Interviewer: The surface this binder covers on the target, the protein yippee, is mostly loops, with a few strand residues and a short stretch of helix. The binder is a helical minibinder of 79 residues.

The target sequence is: MGRIFLEHLGGLKLFNCAQCHTNLTNRSQLISTRFTGATGRAYLFKRVVNLTFSNIQERVMLTGRHMVRDVMCKNCGAKLGWMYEFATEESQKYKEGRVILEYALITEAEGFPSEAATTSH

The starting binder is: SYEKTFNLIVEEASKEFPGDIDDIEKEVDIVLKKLRRNPNVPLEEVKEGVSKKFDVDDPDSKLFRKLMRIARRVMRRHQ

A model of the two together, with the target as the first chain:
């Protein structure tokens, strides 16, 4: 029986897999809430953990061709969104390497009040 | 009004086109402005370079044709 190594990003405001509650990311990693996917509203994040990835796929959008990978929860396998691998248009390159999670497929939770809210002087 | 028609088109397009809503809004604004001036505007005039960049069966042309159909449908219903 193999062990799954899971990470945790910490922070006060967590986003977790809706199916198994594995931590995926947090509010400080949120770039934009103005995306849409198959289940509705989707969020773009800078860093997300505990994912597995599909093979690369081409996705043609109104703004040009993109190469993406579907992303799944590492713990339970639930499909959660996609990652932008490559964008052909310069105006779209800000999304490269970043992950979309569909809002309906994640849950928000309170995190641990460590140093996430503490500022250094 | 323009804003009401625009918002309805964006709502419909967001169901059909995954991606950045800001990008969808930009494309809808272009399409709606062109269609209000000329309801029969050809695709080539709506998106610069589309027909020259791709062949007849190009996926980008198909996506823009779908967007124009959505826009025309919404305009017809609400004008």
């Amino acid at each position: 029986m193999g062990r799954i190594f899971l990470e945790h990003l910490g922070g006060l405001k967590l986003f977790n897999c809706a199916q198994c509650h594995t931590n995926l990311t947090n509010r400080s990693q949120l770039i934009s809430t103005r995306f849409t996917g198959a289940t509705g509203r989707a969020y773009l994040f800078k860093r997300v953990v505990n994912l597995t990835f599909s093979n690369i796929q081409e996705r043609v959008m109104l703004t040009g061709r993109h190469m993406v990978r579907d992303v799944m929860c590492k713990n339970c396998g639930a499909k959660l969104g996609w990652m932008y691998e490559f964008a052909t248009e310069e105006s779209q390159k800000y999304k490269e390497g970043r992950v979309i999670l569909e809002y309906a497929l994640i849950t928000e939770a309170e995190g641990f009040p460590s140093e996430a809210a503490t500022t250094s002087h | 009004s323009y804003e009401k028609t625009f918002n309805l088109i964006v709502e419909e397009a967001s169901k059909e086109f995954p991606g950045d809503i800001d990008d969808i809004e930009k494309e809808v604004d272009i399409v709606l402005k062109k269609l209000r001036r000329n309801p029969n505007v050809p695709l080539e005039e709506v998106k610069e370079g589309v027909s020259k960049k791709f062949d007849v069966d190009d996926p980008d042309s198909k996506l823009f044709r779908k967007l124009m159909r959505i826009a025309r449908r919404v305009m017809r219903r609400h004008q």

How are its variants judged?

Designer: Each is compared with the incumbent, the best design so far. All structures and binding outcomes here are computed predictions, with no experimental measurement behind them.

Interviewer: What happens with binder Asp23 to Asn and Lys47 to Trp?

Designer: Predicted affinity is lower. Asp23, in helix 2, rests on target Thr63, hydrogen-bonds to Gln92 and forms a salt bridge with Lys95, while Lys47 only grazes target Leu62. Losing the negative charge may matter, but the variant cannot be placed reliably, and neither replacement can be singled out.

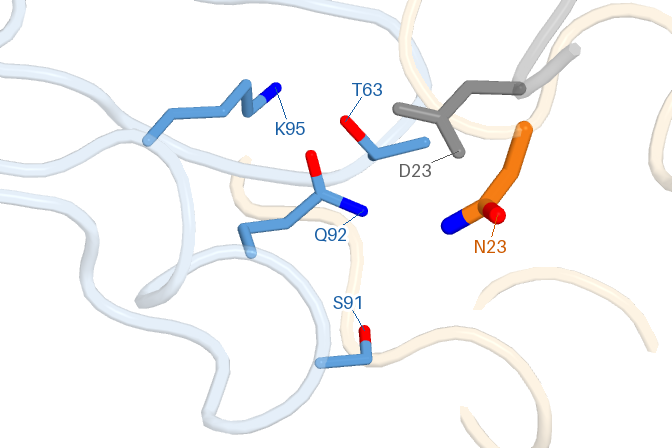
Asp23 to Asn, overlaid on the earlier pose, with the old side chain gray, the new one orange, and target Thr63, Gln92 and Lys95 blue. The close-ups each come from a single predicted structure, whose polar contacts are dashed; the description keeps to bonds found in a majority of the models.

Interviewer: And Ser14 to Arg with Lys53 to Glu?

Designer: This pair also lowers predicted affinity. Ser14 has a backbone hydrogen bond with target Thr36, whereas Lys53 has no consistent contact. Arginine might crowd the serine's site, though the variant's position is too uncertain to tell.

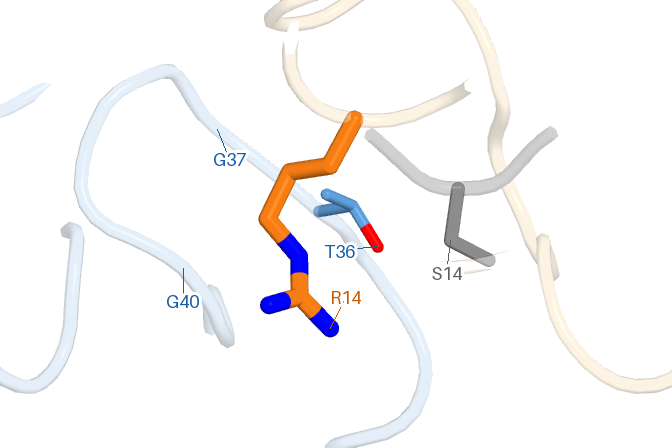
Ser14 to Arg, beside target Thr36, Gly37 and Gly40.

Interviewer: What about Asp20 to Tyr with Asp60 to Lys?

Designer: Again, predicted affinity is lower. Asp20 lies against target Phe35 and hydrogen-bonds to Tyr94; binder Asp60 just brushes target Val60 and Met61. A bulky ring may disrupt the Tyr94 bond, but there is no dependable model of this complex.

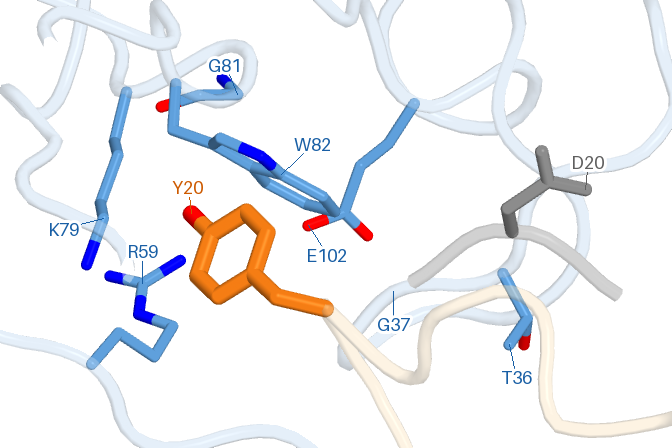
Asp20 to Tyr, overlaid on the earlier pose, with target Thr36, Arg59 and Trp82.

Interviewer: Ile21 to Val, together with Phe64 to Lys?

Designer: Predicted affinity drops, so the start remains the incumbent. Ile21 covers target Arg34, Phe35 and Thr36, and binder Phe64 touches target Leu62. Both replacements remove hydrophobic surface, a plausible cost, although no clear binding arrangement emerges.

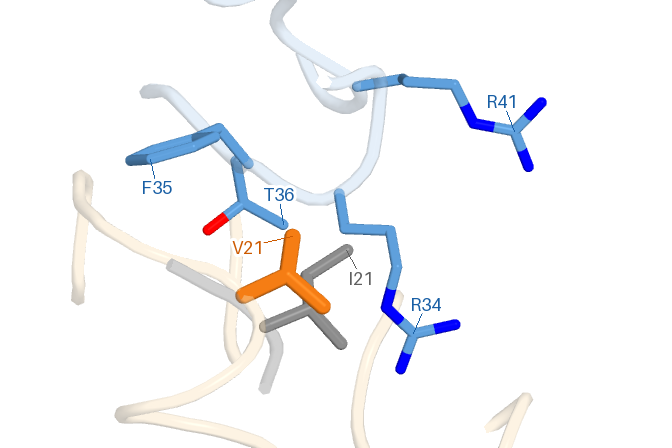
Ile21 to Val, with target Arg34, Phe35, Thr36 and Arg41.

Interviewer: What does Pro18 to Glu do?

Designer: Predicted affinity is much higher, and this variant becomes the incumbent. The loop proline only skims target Thr36, Gly37, Met61 and Trp82. Glutamate settles against target Gly37, hydrogen-bonds to the Ala38 backbone and forms a salt bridge with Arg59. In this design, those gains seem to outweigh two lost contacts: binder Asp58 with target Arg65, and binder Leu67 with target Leu62.

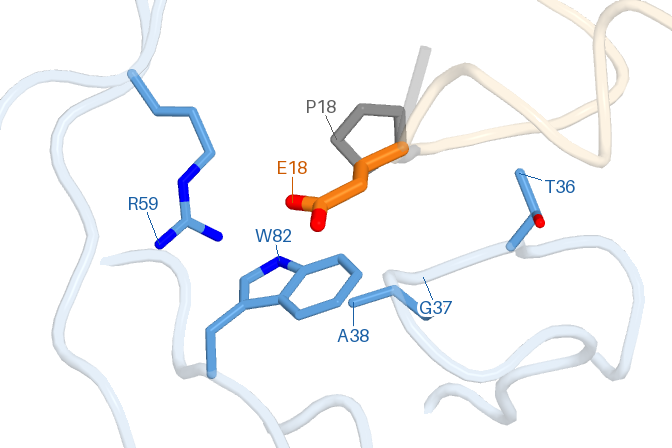
Pro18 to Glu, with target Gly37, Ala38 and Arg59.

Interviewer: And Glu27 to Phe?

Designer: It raises predicted affinity greatly and is carried forward. On helix 2, glutamate touches target Leu62, while phenylalanine covers both Leu62 and Thr63. A nonpolar ring probably suits that patch better than a charge does. Elsewhere, binder Val56 meets target Thr63 and binder Asp60 meets target Val60, though binder Asp55 comes near the like charge of target Glu89.

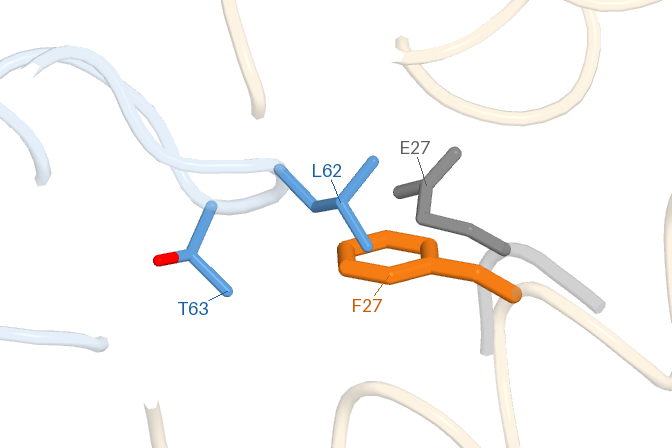
Glu27 to Phe, beside target Leu62 and Thr63.

Interviewer: How about Phe27 to Trp?

Designer: Predicted affinity is much lower. Tryptophan still reaches target Leu62 and Thr63, but binder Val56 loses its contact with that threonine. The larger ring may not fit without displacing its neighbors.

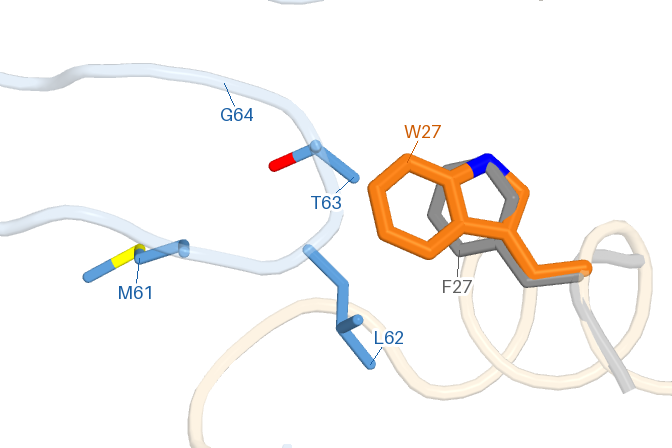
Phe27 to Trp, along target Met61 through Gly64.

Interviewer: What comes of Glu18 to Leu?

Designer: Predicted affinity is about unchanged, so Glu18 stays. Leucine keeps the contact with target Gly37 but gives up the Arg59 salt bridge and the Trp82 contact that glutamate has in the incumbent. Target Thr36 trades a backbone hydrogen bond with binder Ser14 for ones with Phe17 and Gly19. The salt bridge appears dispensable here.

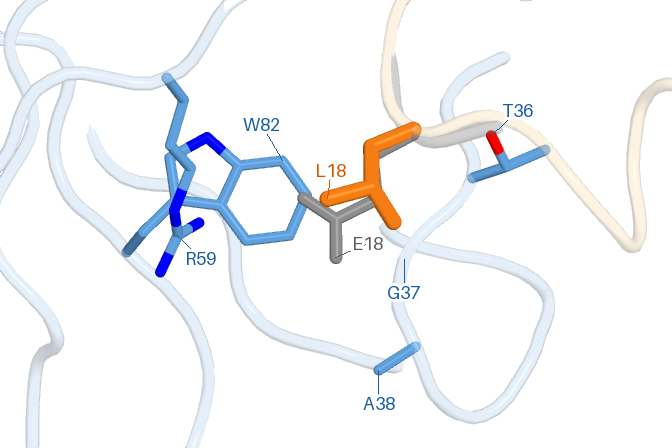
Glu18 to Leu, with target Gly37, Arg59 and Trp82.

Interviewer: And Phe27 to Asp with Phe54 to Met?

Designer: Predicted affinity falls sharply. Asp27 hardly reaches target Leu62 and leaves Thr63, while position 54 has no stable contact either way. Binder Ile21 also loses target Arg41, and binder Val56 loses target Thr63. Removing the ring at 27 is the likelier cause, though Met54 could affect the binder's fold.

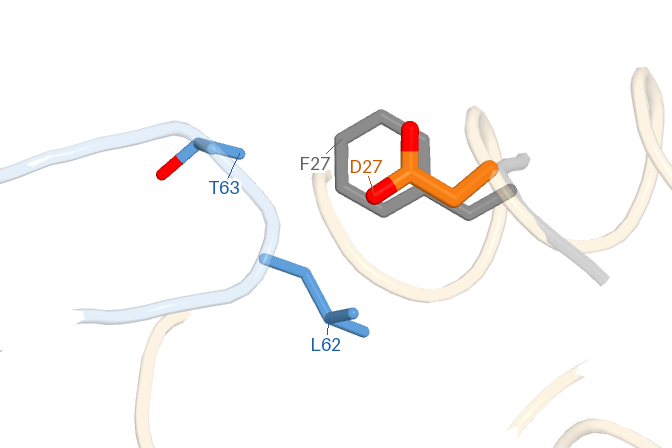
Phe27 to Asp, beside target Leu62 and Thr63.

Interviewer: What about Glu18 to Pro with Asp57 to Lys?

Designer: Predicted affinity is higher, and both replacements enter the incumbent. Proline, the starting residue, keeps the contact with target Trp82 but loses Gly37 and Arg59. At binder loop position 57, the backbone hydrogen bond with target Glu89 persists, and a pairing of like charges becomes a salt bridge. That reversal plausibly explains the gain, but this variant does not separate the two replacements.

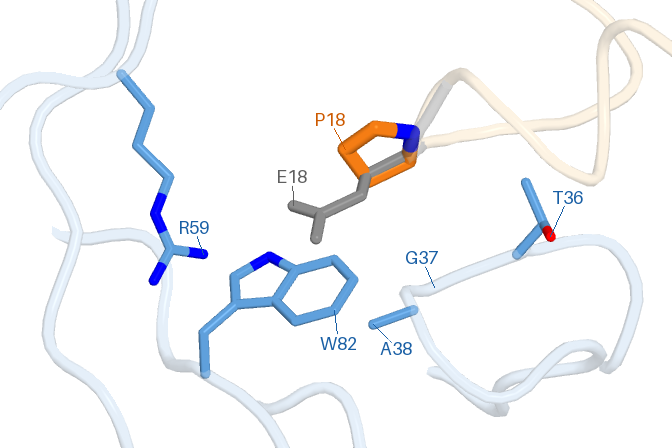
Glu18 to Pro, with target Gly37, Arg59 and Trp82.

Interviewer: How does Asp23 to Glu fare alongside Leu63 to Ala?

Designer: The result is a much lower predicted affinity. Glu23 retains target Thr63 and Gln92 and adds a salt bridge with Lys95, which the incumbent lacks. Binder Leu63, in helix 4, spans target Val60, Met61 and Leu62, whereas alanine scarcely reaches Leu62. Binder Leu67 gains a contact there, but the Val56 contact and Lys57 salt bridge disappear. Lost hydrophobic packing may dominate, though either replacement could contribute.

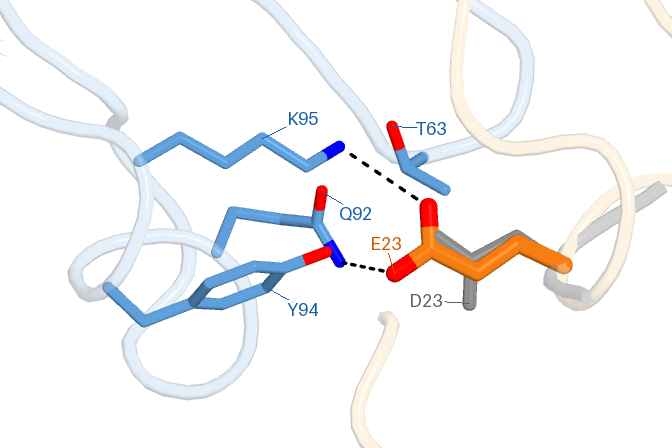
Asp23 to Glu, with target Thr63, Gln92 and Lys95.

Interviewer: And Lys57 to Ile?

Designer: That lowers predicted affinity. Isoleucine keeps the backbone hydrogen bond with target Glu89 but cannot form the salt bridge, which suggests that the positive charge itself helps.

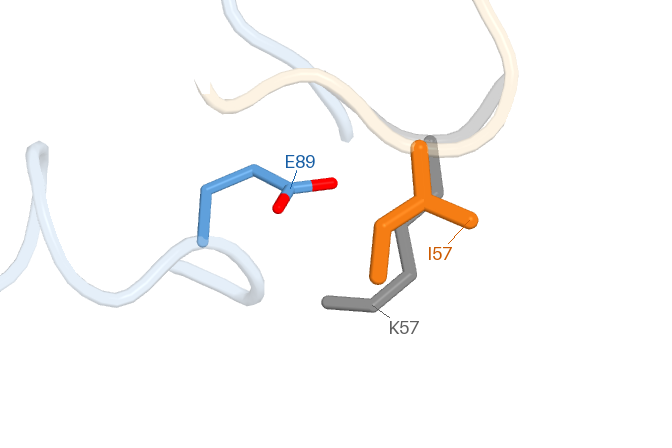
Lys57 to Ile, beside target Glu89.

Interviewer: What does Ile21 to Asp do?

Designer: Predicted affinity goes down. Aspartate keeps the backbone bond to target Arg34 and still touches Arg34 and Phe35, but exchanges packing against Thr36 and Arg41 for a hydrogen bond to Thr36. Binder Ser14 loses its bond with target Thr36, and binder Pro18 leaves target Trp82. One polar bond apparently cannot replace isoleucine's broad coverage.

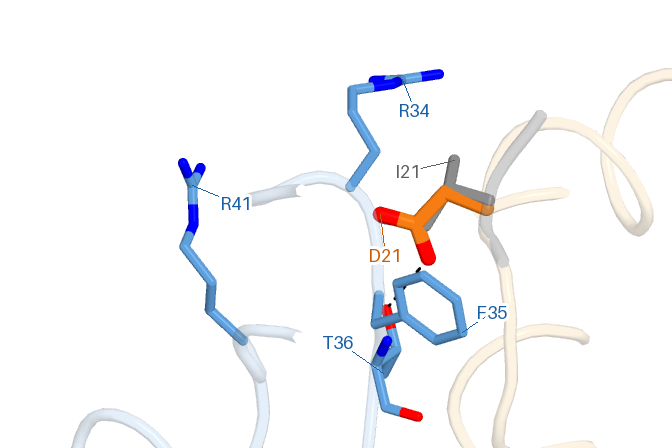
Ile21 to Asp, with target Arg34, Phe35, Thr36 and Arg41.

Interviewer: And Gly19 to Ser?

Designer: Predicted affinity is far lower. The contacts don't explain it: serine keeps the backbone-to-backbone hydrogen bond with target Thr36 and adds another bond to that residue. Glycine can adopt backbone angles that strain other residues, and this loop may need them.

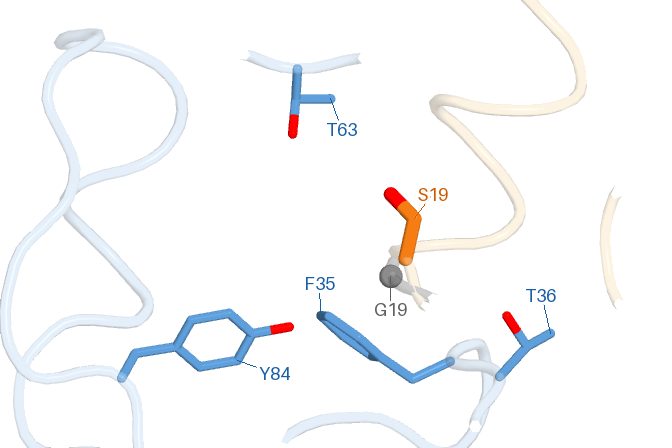
Gly19 to Ser, with target Phe35, Thr36, Thr63 and Tyr84.

Interviewer: What about binder Leu63 to Tyr?

Designer: It brings a large drop in predicted affinity. Tyrosine still touches target Val60, Met61 and Leu62, and even hydrogen-bonds to the Val60 backbone. However, binder Val56 loses target Thr63, and Lys57 loses its salt bridge with target Glu89. The alanine variant shows the same losses, so leucine's size may help seat the neighboring binder loop.

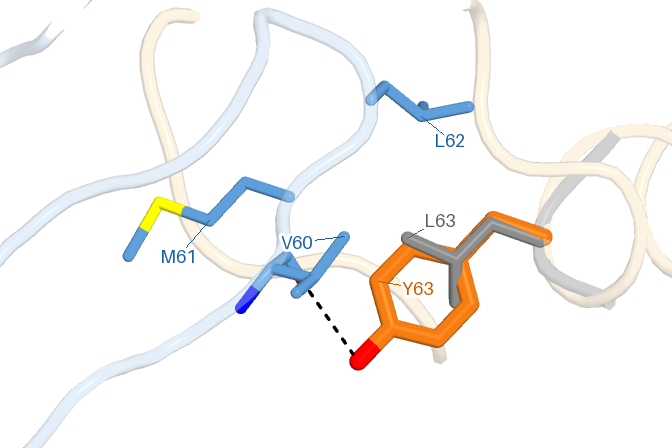
Leu63 to Tyr, with target Val60, Met61 and Leu62.

Interviewer: Asp20 to Gln, together with Ile21 to Tyr?

Designer: Predicted affinity is much lower. Gln20 loses both target Phe35 and Tyr94. Tyr21 touches only target Thr36, without the backbone bond to Arg34, and binder Lys57 loses its salt bridge. The larger side chains probably unseat this segment, though their separate shares are unknown.

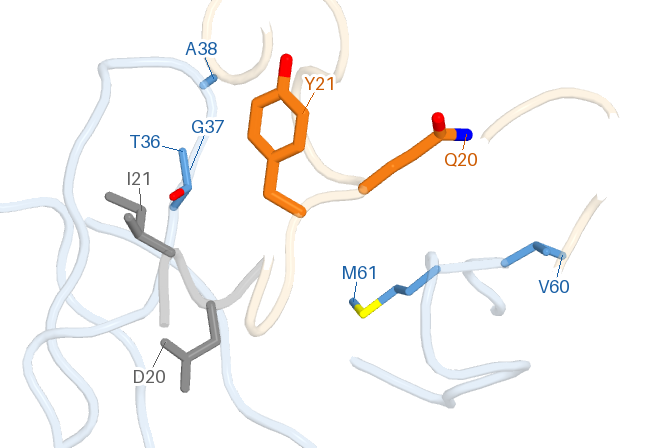
Ile21 to Tyr and Asp20 to Gln, with the old binder overlaid on the new pose, near target Thr36, Gly37, Val60 and Met61.

Interviewer: How about Asp23 to Leu?

Designer: Predicted affinity falls steeply. Leucine still rests on target Thr63 but cannot hydrogen-bond to Gln92, and binder Lys57 again loses its salt bridge. The site seems to prefer a short acidic side chain, consistent with the asparagine and glutamate variants, though each of those carries another replacement.

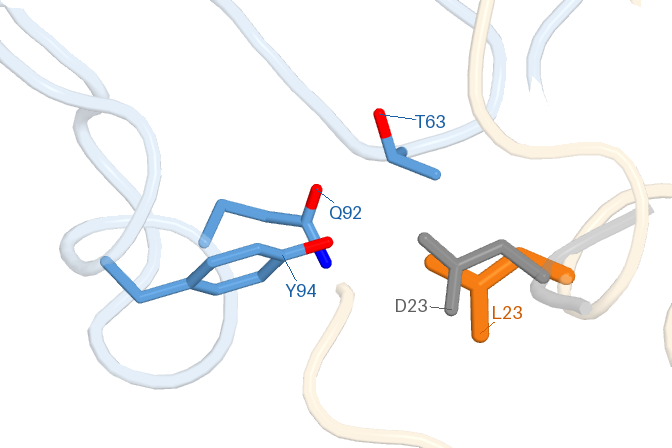
Asp23 to Leu, with target Thr63, Gln92 and Tyr94.

Interviewer: And Ile24 to Thr?

Designer: Predicted affinity is essentially the same, and the incumbent stays. Isoleucine only grazes target Thr36 and threonine makes no lasting contact, so there is probably little to lose.

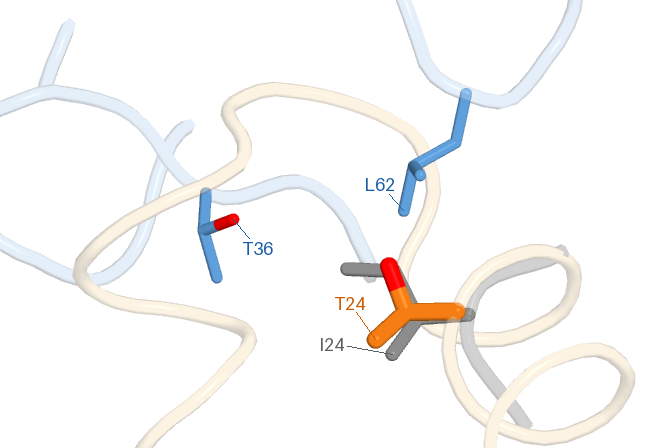
Ile24 to Thr, with target Thr36 and Leu62.

Interviewer: Which design is best overall?

Designer: The one that differs from the start by Glu27 to Phe and Asp57 to Lys, with proline back at 18. Its predicted affinity is much higher than the start's, and its interface is modelled with confidence.

Its sequence is: SYEKTFNLIVEEASKEFPGDIDDIEKFVDIVLKKLRRNPNVPLEEVKEGVSKKFDVKDPDSKLFRKLMRIARRVMRRHQ

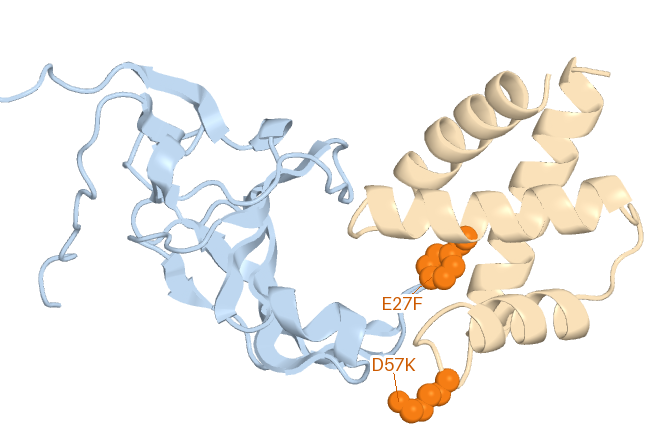
The whole final complex, with the target pale blue, the binder pale orange, and binder Phe27 and Lys57 as orange spheres.

Interviewer: So what does this target want from a binder?

Designer: The predictions favor a close fit along target Arg34 to Thr36. Binder Gly19 and hydrophobic Ile21 pair with that backbone, Asp20 links target Phe35 and Tyr94, and acidic binder Asp22 and Glu25 meet target Arg34.

They also favor well-sized nonpolar side chains around target Val60 to Thr63, particularly binder Phe27 and Leu63, with Phe17, Val56 and Phe64 alongside. Toward the target's helix, they favor a short acid at binder position 23 for target Gln92, and a positive charge at 57 for target Glu89. Binder positions 18 and 24 look more tolerant once Phe27 is present.

The predictions argue against serine at binder position 19, acids at 21 or 27, leucine at 23, and oversized rings at 27 or 63. An extra hydrogen bond is no reason to expect tighter binding if it disturbs the surrounding fit.